The binder covers a surface of a Chloroflexota retroviral aspartyl protease where strands display a tryptophan and two arginines, bordered by loops, a short helix and the tail of the chain. The binder is a 72-residue miniprotein that lays two helices against this surface. All structures and binding effects described here are computed, not measured.

Target sequence: MGSFSTTVRVGNPAGGDTFEVEALVDTGASHSMFPTSLLDALHIARRSQFDGTLADGSEVSYWSGWALIGIDGEEATCRVIFGPEGDDSSVVGSTTLQMLMFKVDPVREVLEPTTRIRL

Starting binder sequence: QEERERAERRLRLIEMLEDVADQIKDLYEYAKEILERIEDEESRKEYYRFFYRELKKKYRIYMRLYEALINQ

Predicted starting complex, target first:
Amino acid sequence: MGSFSTTVRVGNPAGGDTFEVEALVDTGASHSMFPTSLLDALHIARRSQFDGTLADGSEVSYWSGWALIGIDGEEATCRVIFGPEGDDSSVVGSTTLQMLMFKVDPVREVLEPTTRIRL
Amino acid sequence: QEERERAERRLRLIEMLEDVADQIKDLYEYAKEILERIEDEESRKEYYRFFYRELKKKYRIYMRLYEALINQ
């Protein structure tokens, strides 16, 4: 089914400037991911490691940290993964959408506010 | 079939609860680290209120997941 992009503000919870990026909304991804260079420029601290398995079966570890994530008029401090570089490497995952209280309308390809947890 | 699906949903809810609980613990510790570095009293109060609201957001999610689990 289709995915779509949305404008996301990314900042450091401890304060400072923010960046706006276009991110792919992907409910198949648990956690949001942003380029490592962007998170480093925001001075996001690496807090914990996240283990994963690539499609070829190899195991990888990713750093994660706390970022202030804003979409439209909503914001929350969310875990984000230090990810690969590239113009279309930013992803908003399901845990971030849940924390911001958004649901996905896959037909209209928009985010809508919600008061219910979606599983 | 339906029993398997219900069990899988229950497991996912438990895993989500554990994840949110871990987030609350780690964010609480992170907030303490930040607040200890802030020397200006006005700034410290502002960040305290900020982190308090952020932790409260996660507690709300935790409670909603818990309610979903017990009402399954």

Problem 1. How is the thermodynamic favourability of binding affected by making D22W, D26L and R64F together in the starting binder?

Solution. It is predicted to fall sharply. On binder helix 1, D22 and D26 form salt bridges with target R79, and D26 also engages target R47 and W66. On helix 2, R64 rests against target M101 and I117 and hydrogen bonds to the T115 backbone. Hydrophobic replacements cannot reproduce this polar network, a plausible cause, but the variant cannot be placed reliably and no single edit can be blamed. The starting design remains the running best.

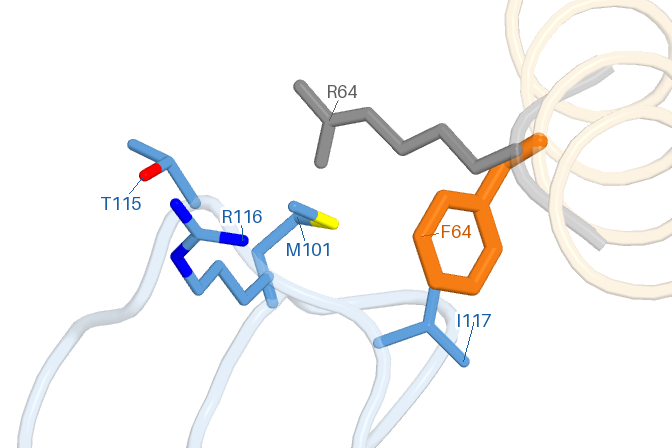
R64F, overlaid on the earlier pose near target M101, T115 and I117, with the old side chain gray, the new one orange and target residues blue. Dashes in these pictures mark polar contacts in a single prediction; the text counts only contacts that most of the models share.

Problem 2. Is the L13N variant a weaker or stronger partner for the target?

Solution. Much weaker, by prediction. Binder L13, on helix 1, lies against target L119. Asparagine still touches it, but a polar amide is probably a poor companion for leucine. Elsewhere, binder I61 loses target Q98, while binder A68 gains target L119. The edit is dropped.

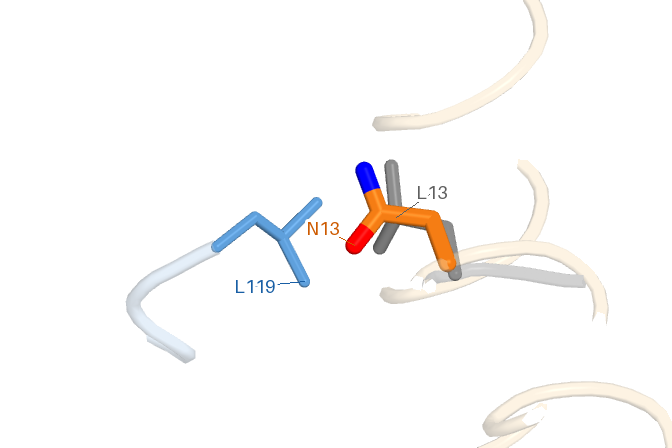
L13N beside target L119.

Problem 3. What happens to binding if we go with E33Q?

Solution. Predicted binding gets far weaker. The salt bridge from E33 on binder helix 1 to target R47 becomes a hydrogen bond. Glutamine has nearly the same shape as glutamate, which suggests that the charge is what matters. E33 stays.

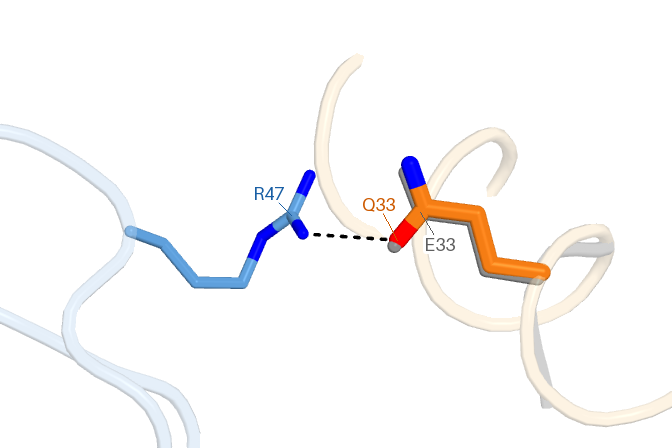
E33Q beside target R47.

Problem 4. If we introduce M16F, Q23N and L27I, should we expect the binder to improve?

Solution. No, expect a steep decline. Along binder helix 1, M16 only grazes target Q98 and L119, Q23 and L27 lean on target W66, and L27 also meets target T77. Reshaping these side chains may spoil the fit around the tryptophan, but there is no dependable model of the variant complex to check. All three edits are discarded.

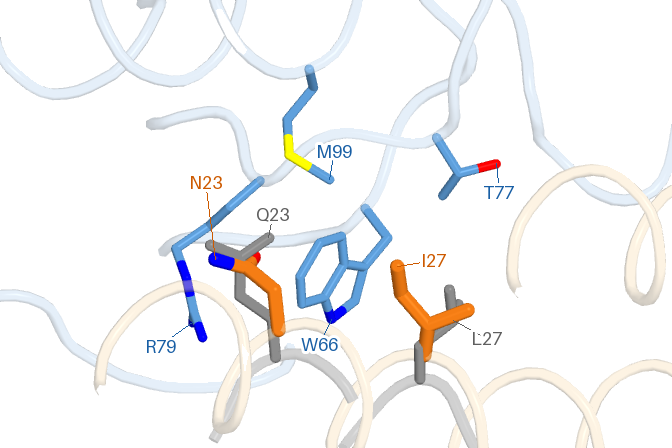
Q23N and L27I with target W66, T77, R79 and M99.

Problem 5. How does I61Y affect the thermodynamic favourability of binding?

Solution. It goes up in the calculation. Binder I61, on helix 2, sits against Q98 and M99 of the target helix. Tyrosine keeps both contacts, adds a hydrogen bond to Q98 and reaches target I117, so the larger ring seems to fill this site better. Binder K57 also gains target A76 and binder R64 bonds to the target Q98 backbone, although binder D26 loses its bridge to target R79. I61Y joins the running best.

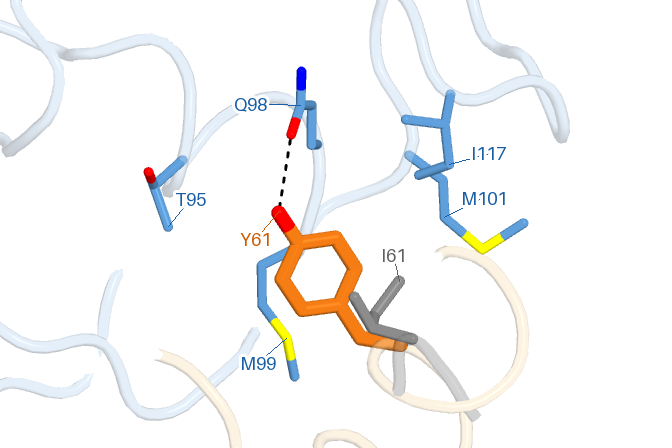
I61Y among target T95, Q98, M99, M101 and I117.

Problem 6. Is a variant with D22I, D26A and E33Q a weaker or stronger partner?

Solution. Far weaker, the prediction says. These edits strip three acids from binder helix 1: D22 pairs with target R79, D26 and E33 pair with target R47, and D26 also hydrogen bonds to target W66. No trustworthy placement emerges. Lost charge pairing is a likely cause, but E33Q is already damaging alone, so the cost of the other two is unknown. None is kept.

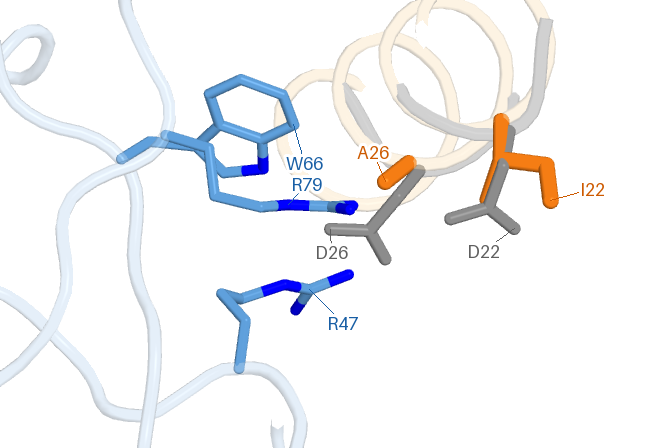
D26A and D22I, overlaid on the earlier pose near target R47, W66 and R79.

Problem 7. What happens to binding with D26E?

Solution. Very little, according to the model. Binder position 26 gives up target R47 and W66 for a salt bridge with target R79, while binder D19 loses its own bridge to R79. The longer acid appears to reshuffle partners without net gain. D26 stays.

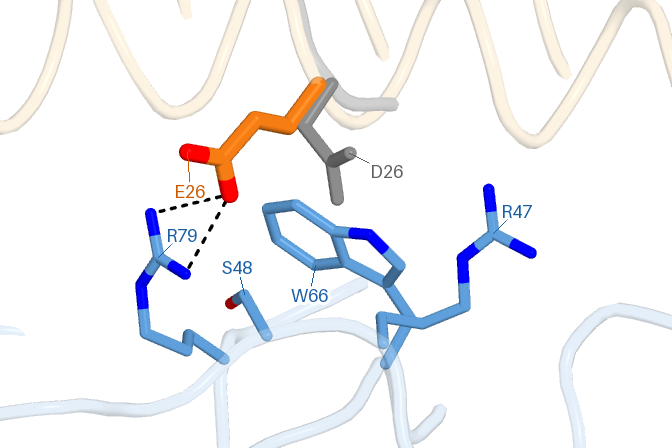
D26E with target R47, S48, W66 and R79.

Problem 8. If we introduce Y47R, should we expect the binder to improve?

Solution. Yes, improvement is expected. Binder Y47, on helix 2, touches A14 in a target loop and hydrogen bonds to its backbone. Arginine still touches A14 but bonds to the backbone of target P13, and binder A68 gains target I117. A flexible, positive donor may suit the loop's carbonyl oxygens better. Y47R is carried forward, so each chain now has an R47.

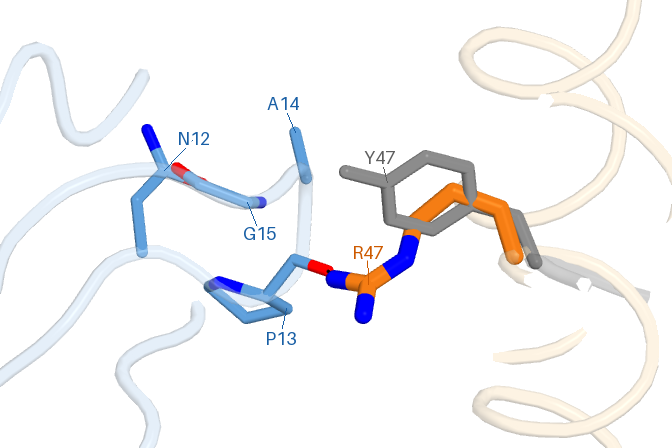
Y47R beside target N12, P13, A14 and G15.

Problem 9. With Y47R in place, how is the favourability of binding affected by D26E?

Solution. It is computed to be about the same. Glutamate again trades target R47 and W66 for R79, and binder D19 again loses its bridge. Binder Y30 also shifts contact from target P13 to A45. The exchanges seem to cancel, and D26 is retained.

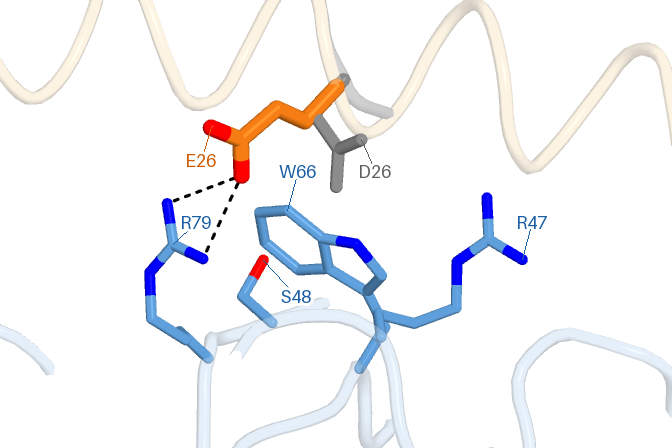
D26E near target R47, W66 and R79.

Problem 10. Is the R64K variant a weaker or stronger partner for the target?

Solution. Apparently neither, in the model. Like arginine, lysine at binder position 64 lies along target M101 and I117 and bonds to the T115 backbone, so either long, basic side chain seems adequate. Binder K57 and A68 lose contact with target A76 and I117, respectively, at no evident cost. R64 stays.

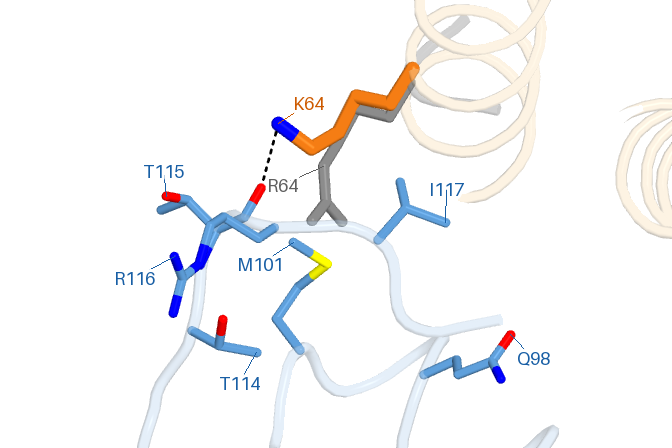
R64K with target M101, T115 and I117.

Problem 11. What happens to binding if the binder takes R47K?

Solution. Predicted binding is roughly unchanged. Lysine preserves both the hydrogen bond to the target P13 backbone and the contact with target A14, consistent with this loop favouring a flexible, positive donor. The running best keeps arginine.

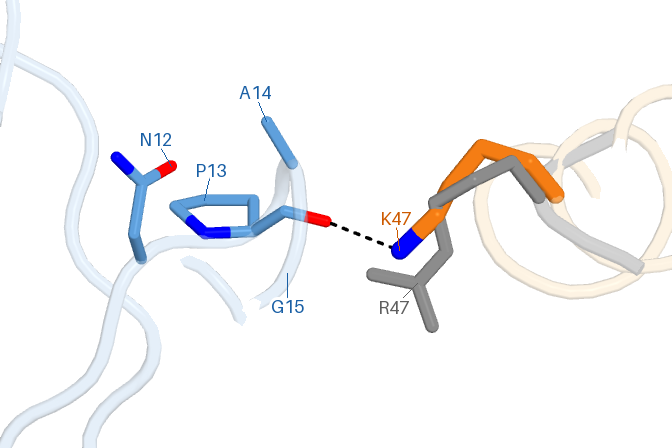
Binder edit R47K beside target P13 and A14.

Problem 12. Should we expect R12E to improve the binder?

Solution. No, expect no meaningful change. Binder R12, on helix 1, just brushes target L119, whereas glutamate settles against it. Neither forms a salt bridge with the target, which may be why reversing the charge matters so little. The edit is not adopted.

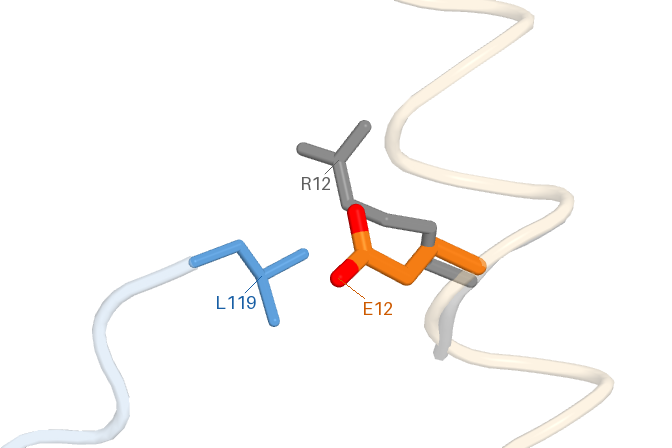
R12E beside target L119.

Problem 13. How is the thermodynamic favourability of binding affected by Y61W?

Solution. It is predicted to be essentially unaffected. Tryptophan covers target Q98, M99 and I117 as tyrosine does, but lacks the hydrogen bond to Q98. Binder K57 and A68 also lose their respective contacts with target A76 and I117. Aromatic coverage therefore seems more important than that bond. Y61 stays.

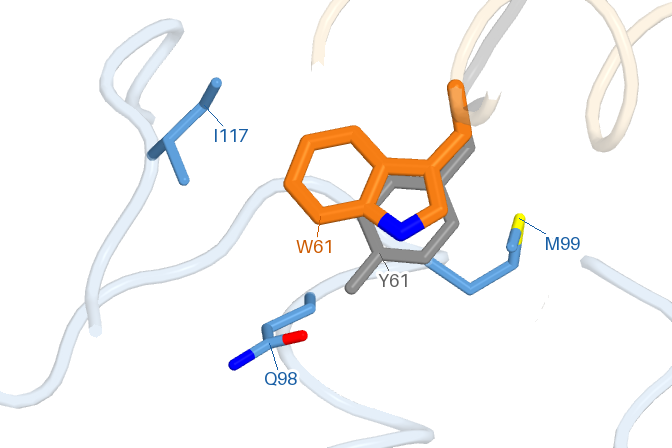
Y61W with target Q98, M99 and I117.

Problem 14. Is a variant combining D19M, K58N and L65I a weaker or stronger partner?

Solution. Stronger, the calculation suggests. On helix 1, binder position 19 swaps a salt bridge with target R79 for packing against target H31. On helix 2, N58 keeps lysine's bond to the target T77 backbone and its contact with M99 but leaves W66, while position 65 moves from target I117 to L119.

Elsewhere, binder D26 regains target R79, and binder R9 and Y30 form hydrogen bonds to the target L119 backbone and N12, respectively. Binder R9, M16 and L27 each lose some packing. The benefit cannot be assigned to one edit, and all three enter the running best.

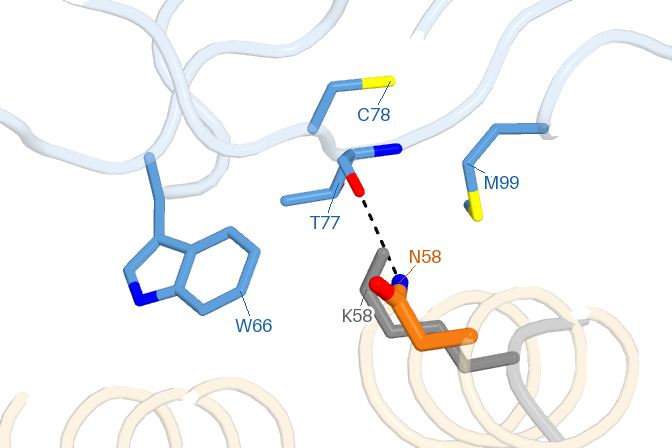
K58N among target W66, T77, C78 and M99.

Problem 15. What happens to binding if the binder takes Y30E, R47Y and Y61D?

Solution. It is predicted to get much weaker. Binder Y30 bonds to target N12 and nestles against target P13, R47 and W66. The edits replace this ring and that of binder Y61 with acids, and undo the helpful Y47R. Putting charges where rings used to pack is probably costly, but the variant has no reliable bound arrangement and the effects cannot be separated. The set is dropped.

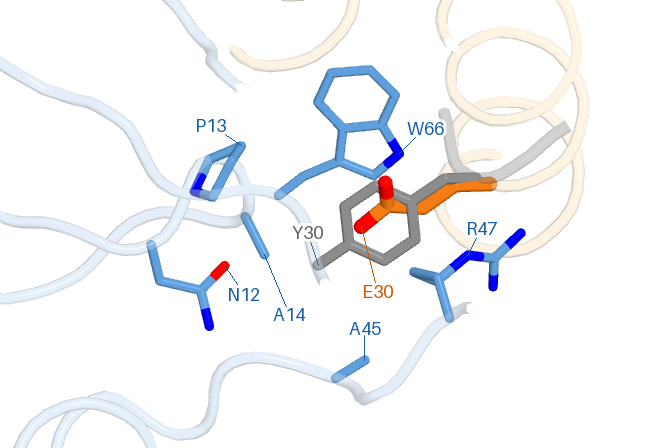
Y30E, overlaid on the earlier pose near target N12, P13, R47 and W66.

Problem 16. If we introduce L27Y, R60L and Y61Q, should we expect improvement?

Solution. No, expect a large decline. Binder Y27 keeps target W66 and adds packing and a hydrogen bond with T77. However, L60 loses arginine's bond to the target M99 backbone, and Q61 loses target I117 and the bond to Q98. Binder R9, M19 and Q23 also lose interactions, while M16 gains one. The helix 2 losses may outweigh the gains, though the bulkier Y27 could itself be harmful. None is kept.

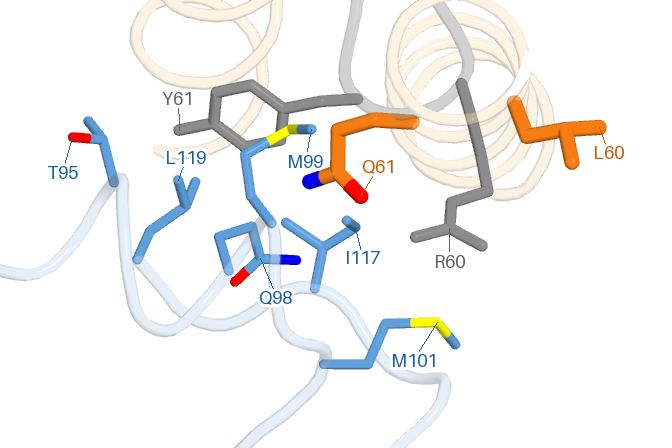
Y61Q and R60L with target Q98, M99, M101 and I117.

Problem 17. How is the favourability of binding affected by E36D?

Solution. It hardly moves in the prediction. Neither acid at this position on binder helix 1 makes lasting contact with the target, which probably explains the indifference. Binder E54 loses target A76 without apparent penalty. E36 stays.

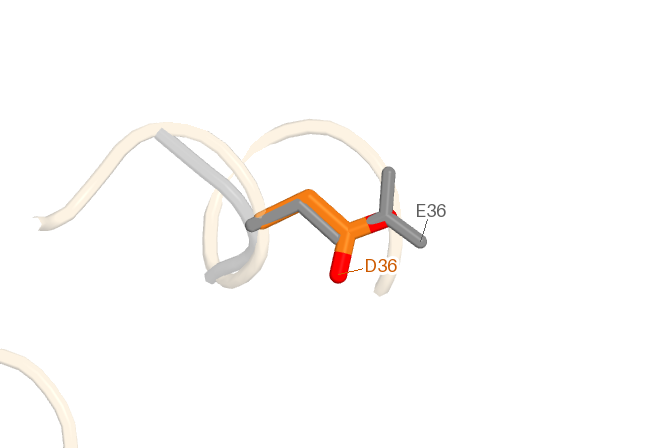
E36D, with no target residue close enough to draw.

The overall best is the design from round 14, carrying D19M, Y47R, K58N, I61Y and L65I. It has a confidently modelled interface and is predicted to bind far better than the start.

Final binder sequence: QEERERAERRLRLIEMLEMVADQIKDLYEYAKEILERIEDEESRKERYRFFYRELKKNYRYYMRIYEALINQ

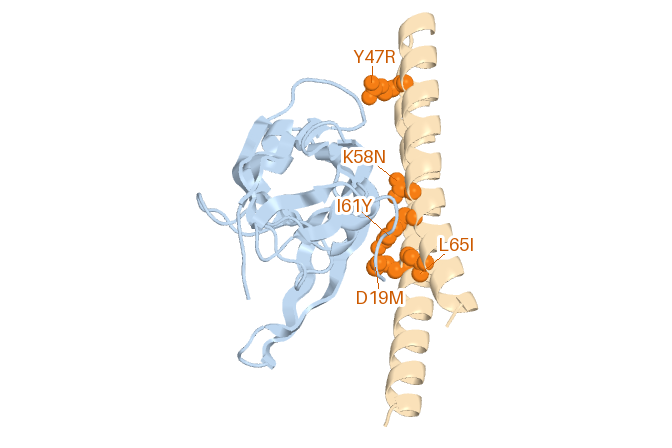
The final complex, with the target pale blue, the binder pale orange and side chains that differ from the start as orange spheres.

Against this target, the predictions favour acids at binder positions 26 and 33, facing target R47 and R79, with the clearest evidence at 33. They prefer leucine to asparagine at 13. Binder Q23, L27 and Y30 cover target W66 in the best design, although none is tested alone.

On helix 2, they favour a long, basic side chain at 47 for the target P13 loop, an aromatic ring at 61 spanning target Q98, M99 and I117, and arginine or lysine at 64. Binder F50 and F51 supply further packing, while E54, K57, N58 and R60 bond to the target backbone. M19, N58 and I65 are supported only as a set, and positions 12 and 36 tolerate the edits tried. The predictions warn against neutralising the acidic face of helix 1 and against combinations that replace the interface tyrosines at 30 or 61 with smaller polar or acidic side chains.